# Binding a helix that is both greasy and charged

The target, a DNA-binding protein, offers a long helix on which hydrophobic side chains lie among acidic and basic ones, with a loop nearby. A binder must cover exposed hydrocarbon while accommodating charged groups that are costly to strip of water. We follow a 63-residue minibinder of three helices, comparing each mutant with the current lead, the best design so far. All structures and effects on binding are a model's predictions, presumably reasonable but not measured.

Target: MQITIPDNVIEKELAEKLVFIVLKEVDSRLKLLNQTVELPPYPNKSQVKEVLGIGDDKLSDWLARGLKCQIWSKQDIRIERGELQEFLKKMEVKEV

Starting binder: SAAKRNMQRLLNAGESMVAEHRRRHGDDGKGVISPEVREALLDHAMRNYSEREKEELVALAQQ

This is the structural model for those sequences.
């Protein structure tokens, strides 16, 4: 039985899907980085969520993945803008 | 893992290509990625990763 689909067609389709995924991620990171410019130097969690347009689940995931924060009081957690920008530049693809 | 390292390399390549294109042609701040960058990254992926490596990268990205 002959296989009629050339291997290069399948490989090119994989590459096109991969490029779409990668560039979508690049675009998302660039958008978020542009939005961080609008934050004050030491935003609280609510300000980060509002300005970046993200929800609690996403910010909690970032904190769990190593986004550093500062505890200014019992109920006042801050995320330095520079730390957030560095995290977004270095954010790894989630594997686990 | 090898797939994670390859994904990071590919992301870095994509970021570099976007940044270079914007330096040469201007950035209007809207984050639109040009067809030229898309084609360059496609050629990069075809030349630098085997079919199996691409399968693994797509699988990783879809987790």

## Helix 1 and its neighbours

We begin with E to M at position 15, where the binder's glutamate rests on target V26 and forms a salt bridge with R29. This mutation likely makes a tighter binder, and it becomes the current lead. Methionine lies against target V26, R29 and K89, while binder Q8 gains a hydrogen bond to the backbone of target M91. Covering hydrocarbon, including the stems of basic side chains, may be worth more than an exposed ion pair.

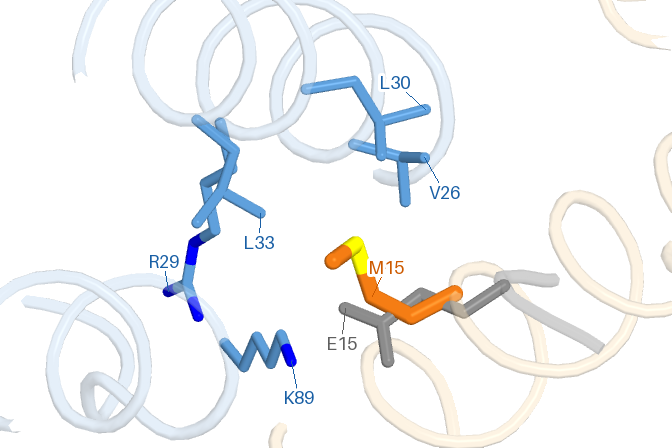
E to M at position 15 near target V26, R29 and K89, with the old side chain gray, the new one orange and target residues blue. Here and below, any dashes link polar atoms that lie close in one sampled model; the text goes by what most predictions agree on, which may be fewer bonds.

Next come K to Q at position 4, which touches target E95, and L to R at position 42, which covers target A15, E16 and V19. Once they are introduced, the predicted interaction persists essentially unaltered, so the lead stays. Glutamine hydrogen-bonds to E95. Arginine pairs with E16 but leaves A15 and V19, perhaps an even trade.

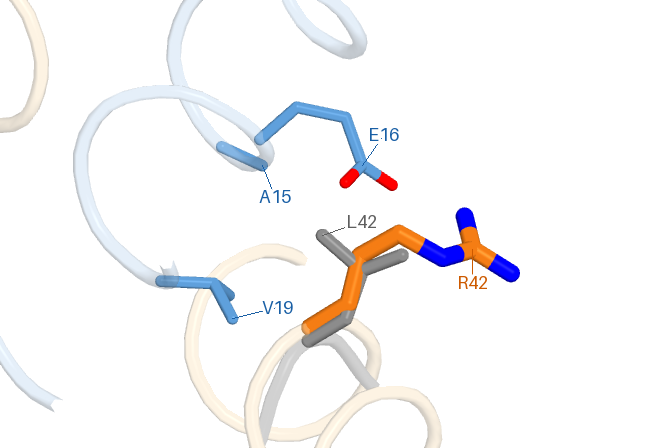
L to R at position 42, with target A15, E16 and V19.

Now take L to K at position 10, which sits on target L18 and V22, with M to L at position 15, over V26, R29 and K89. In their presence, modelled binding appears greatly diminished, and no reliable pose emerges. Burying lysine's charge is the likelier culprit, though the two mutations are not separated.

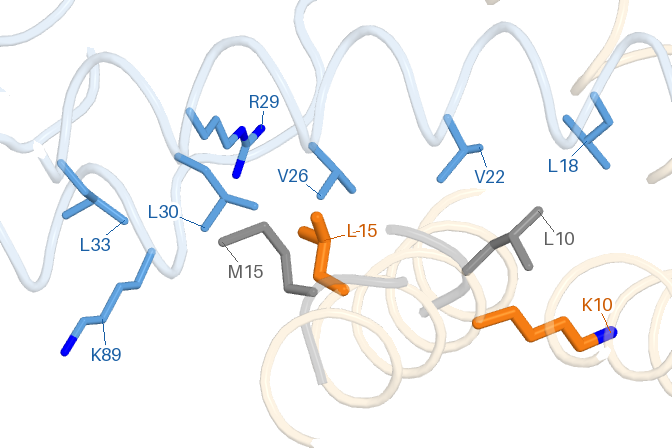
L to K at position 10 and M to L at position 15, overlaid on the lead's pose near target L18, V22, V26 and R29.

In helix 3, binder E51 lies against the like-charged target E11. If we introduce E to R at position 51, we expect steady binding, and the lead is unchanged. Arginine forms a salt bridge with target D7 and touches I10 and E11. The better charge match brings no evident gain, possibly because water screens this edge.

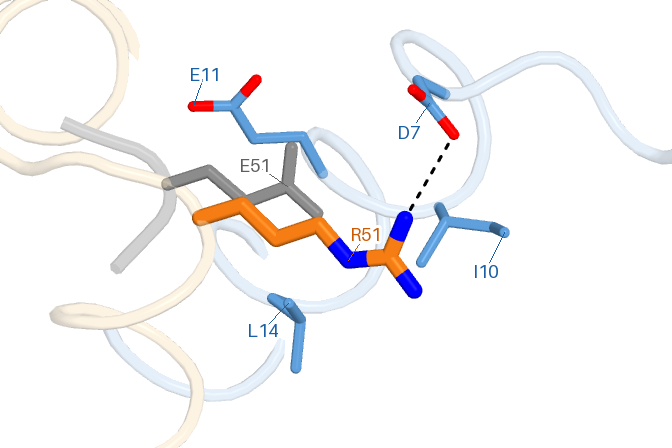
E to R at position 51, with target D7, I10 and E11.

## Helix 2 and the target's C-terminal loop

The next mutant combines M to V at position 7, against target V93, with L to Q at position 41, against V19, V22 and L23. The pair likely makes a far looser binder. The model cannot place it with confidence. A polar amide on hydrophobic ground is a plausible cause, but the shorter valine may contribute.

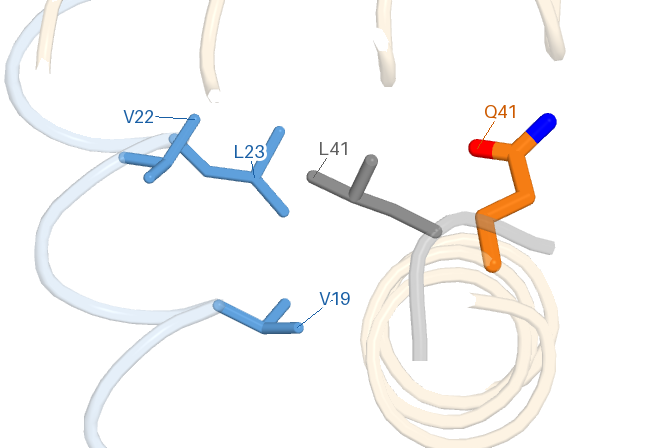
L to Q at position 41, overlaid on the lead's pose near target V19, V22 and L23.

Binder K4 rests on target E95. Once K to M at position 4 is introduced, the computed interaction holds about level, and we keep the lead. Methionine spreads across target V93, K94 and E95, yet this peripheral packing seems to add little.

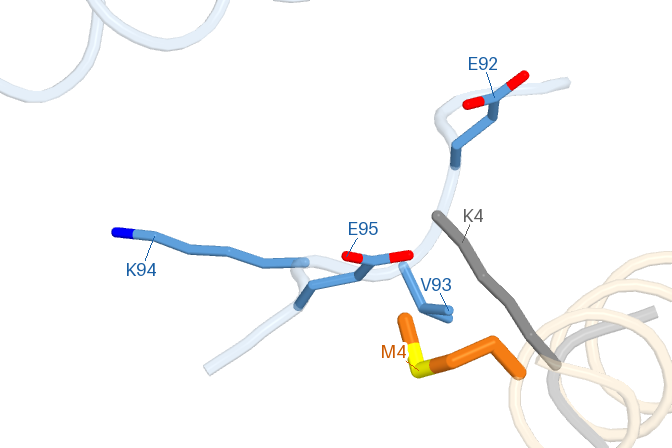
K to M at position 4, with target V93, K94 and E95.

Consider L to E at position 41 alone, replacing the leucine on target V19, V22 and L23. In its presence, predicted binding appears sharply diminished. Glutamate finds no stable contact, the pose shifts, and binder I33 and L42 lose part of their packing. This single mutation suggests that the patch needs a hydrophobic partner, since it offers nothing to repay desolvating a carboxylate.

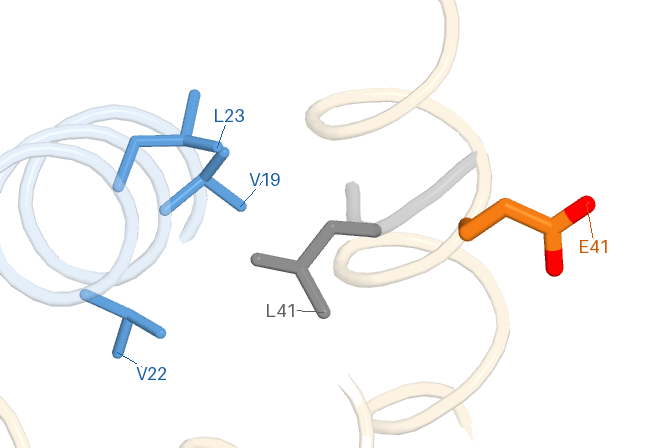
L to E at position 41, with target V19, V22 and L23.

If we introduce K to R at position 4, beside target E95, and E to N at position 55, on target L14, we expect much the same binding. Arginine makes a salt bridge with E95, and asparagine still touches L14. Both sites are probably exposed enough to be permissive; neither mutation is kept.

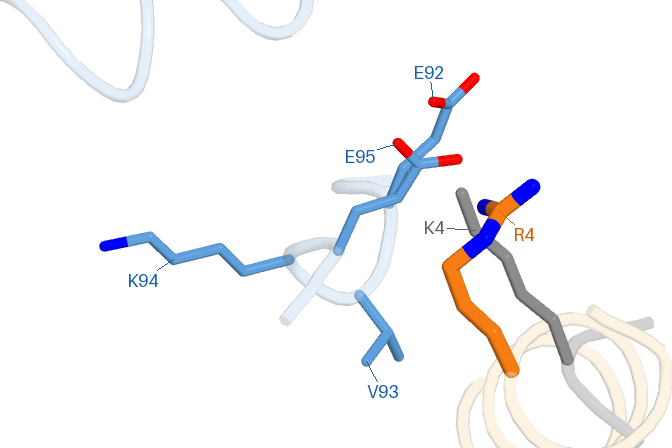
K to R at position 4, with target V93, K94 and E95.

Now pair R to E at position 38, on target L23, with L to I at position 41, on V19, V22 and L23. These likely make the binder neither tighter nor looser, so the lead stands. Both new residues keep their predecessors' partners. Position 41 apparently needs hydrophobic bulk more than leucine's exact shape, while 38 may touch L23 mainly through its stem.

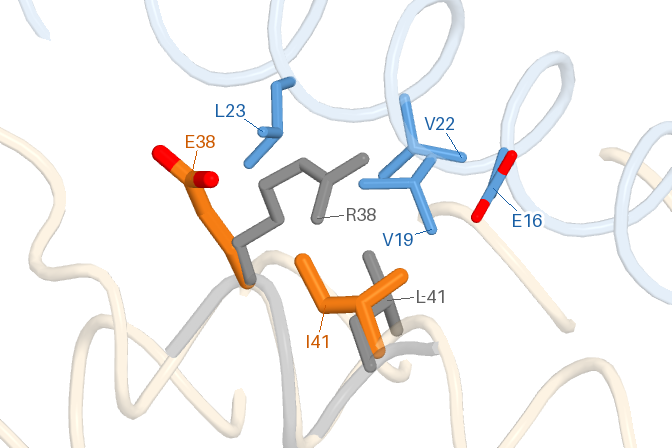
R to E at position 38 and L to I at position 41, with target V19, V22 and L23.

## Helices 1 and 3 along the target helix

Here M to E at position 15 restores the original residue over target V26, R29 and K89, alongside A to L at position 61, on target I21. Once both are introduced, the modelled interaction weakens. The salt bridge to R29 returns, but binder Q8 loses its bond to the target's M91 backbone; L61 still touches I21. This mirrors the first mutant and points to position 15, although L61 could share the blame.

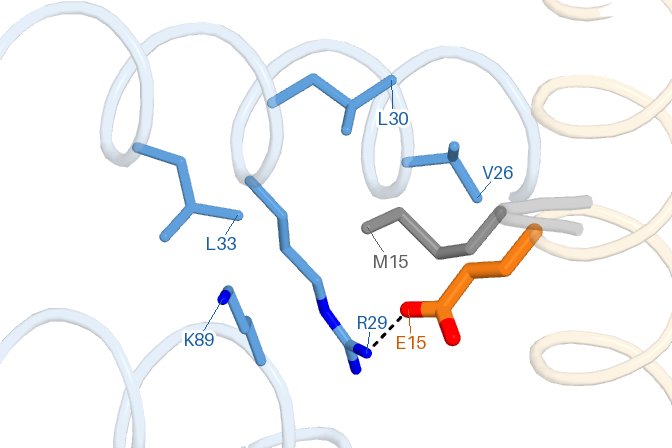
M to E at position 15, with target V26, R29 and K89.

Take M to I at position 46, on target E11 and A15, with L to K at position 57, on target L18. In their presence, computed binding appears strongly diminished. Isoleucine touches K12 instead, lysine has no lasting contact, and binder L41 lets go of target V22. Losing the hydrophobic cover of L18 is a reasonable explanation, though position 46 may also matter.

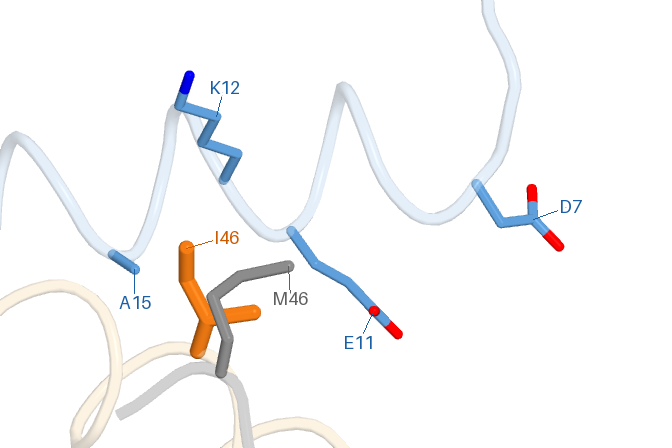
M to I at position 46, with target E11, K12 and A15.

Binder L11 touches target E25 and R29, and binder V58 touches L14, K17 and L18. If we introduce L to I at position 11 and V to I at position 58, we expect tighter binding; this mutant becomes the current lead. I11 retains only E25, while I58 also reaches target I21. The extra carbon at 58 may fill space better, but neither mutation is tested alone.

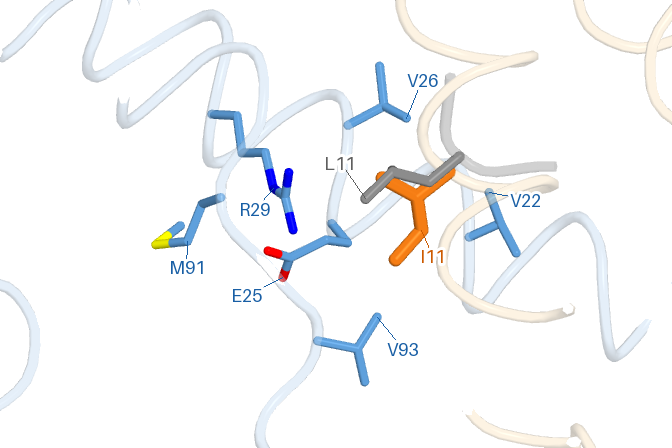
L to I at position 11, with target V22, E25 and R29.

## The binder's loop and the interface rim

Binder G31 only grazes target D27. G to K at position 31 likely leaves affinity about where it is, and is not retained. Lysine merely brushes target D27 and N34, presumably staying mostly in water.

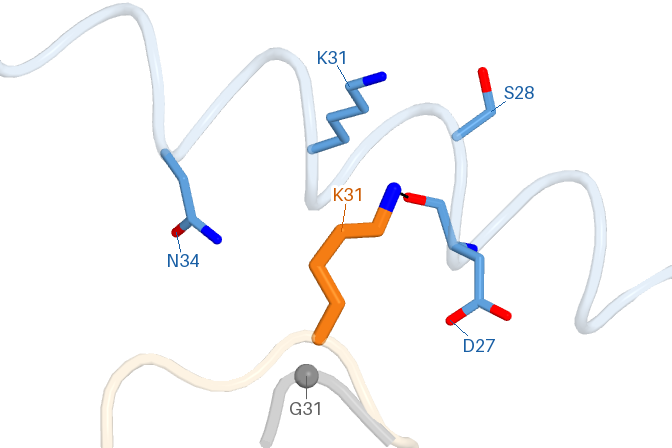
G to K at position 31, with target D27 and N34.

In the current lead, binder E51 touches target L14. Once E to R at position 51 is introduced here, the predicted interaction is essentially unaltered. Arginine contacts target I10, E11 and L14, with a backbone hydrogen bond to E11. Again, charge at this edge seems unimportant, and the lead stays.

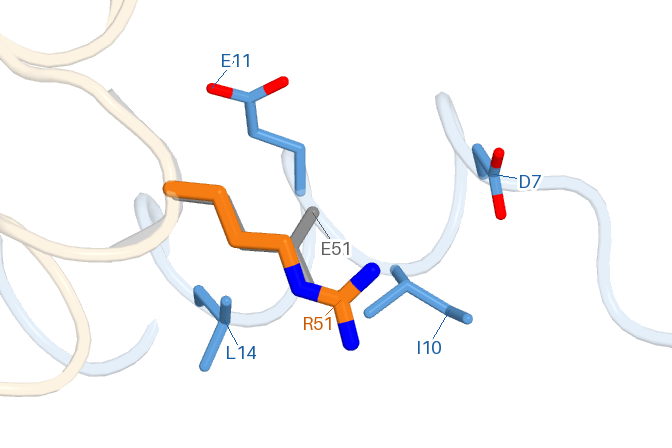
E to R at position 51, with target I10, E11 and L14.

## Where helix 1 meets the target's loop and helix

Binder Q8 hydrogen-bonds to the backbone of target M91 and V93 and rests against E92 and V93, while binder I11 touches E25. With Q to E at position 8 and I to L at position 11, modelled binding appears diminished. Leucine adds a contact with V22, but glutamate loses the hydrogen bonds and touches only E92. A carboxylate cannot donate to a backbone carbonyl, which may explain the loss, although the reversal at 11 could contribute.

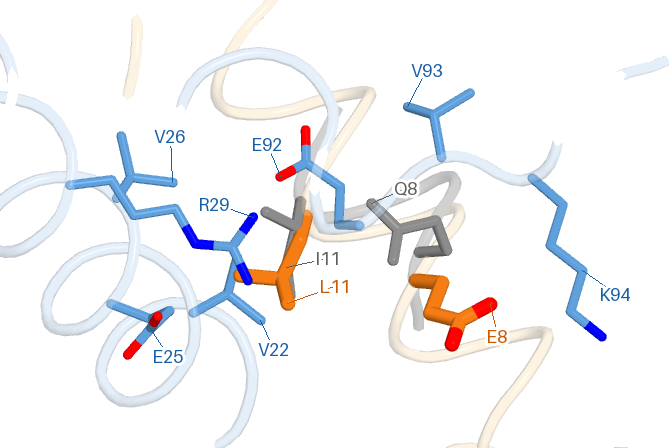
Q to E at position 8 and I to L at position 11, with target V22, E25, E92 and V93.

If we introduce M to L at position 7, on target V93, and L to I at position 57, on target L18, we expect tighter binding, and both pass into the current lead. Each keeps the same partner, so the contacts do not explain the gain or say which mutation supplies it.

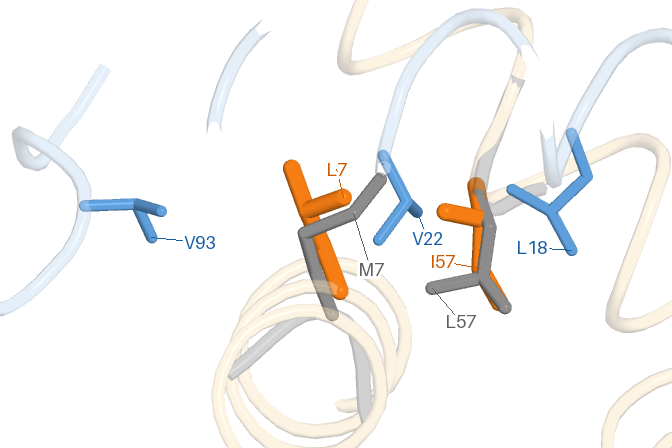
M to L at position 7 and L to I at position 57, with target L18, V22 and V93.

Consider I to S at position 11, against target E25, with L to V at position 42, on target A15, E16 and V19. Together they likely make a much looser binder. Serine hydrogen-bonds to E25 and R29, but valine no longer reaches A15, and binder L41 and A61 lose target V22 and I21, respectively. The new polar bonds probably cannot repay the lost packing, whichever shortening matters more.

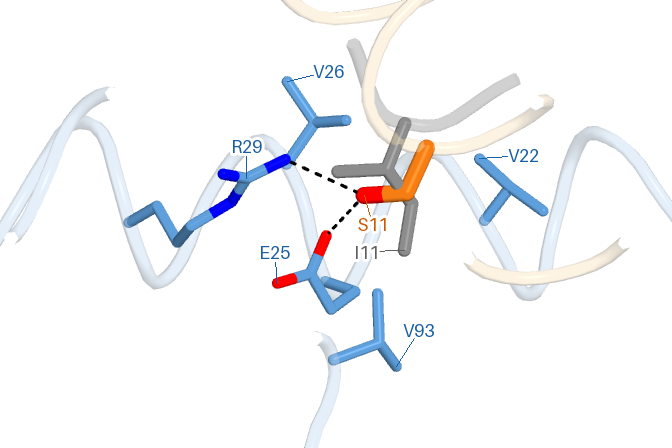
I to S at position 11, with target E25 and R29.

## What the target asks of a binder

The best design carries L7, I11, M15, I57 and I58. It has a confidently modelled interface and is predicted to bind far better than the start.

Final binder: SAAKRNLQRLINAGMSMVAEHRRRHGDDGKGVISPEVREALLDHAMRNYSEREKEEIIALAQQ

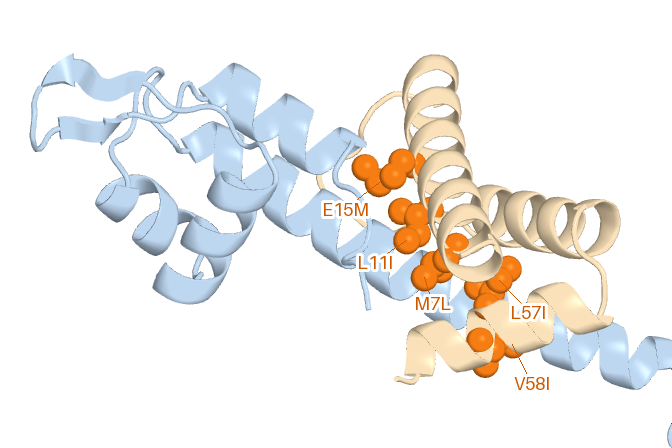
The final complex, with the target pale blue, the binder pale orange and side chains that differ from the start as orange spheres.

The predictions favor hydrophobic cover along the target helix. The clearest case is binder position 41, where leucine or isoleucine suits target V19, V22 and L23. Methionine is preferred to glutamate at 15, over V26 and R29. Evidence from paired mutations supports leucine at 10 and isoleucine at 57 against target L18, isoleucine at 58 reaching I21, and isoleucine at 11 beside E25. At the target's loop, the favored combination is leucine at 7 against V93 and glutamine at 8 bonding to the backbone.

Binder positions 4, 31, 38, 51 and 55 appear tolerant, and added salt bridges bring no predicted gain. What the predictions disfavor is charge or polarity at 41 and probably charge at 10 and 57, an acid at 8, and shortening 11 and 42 together.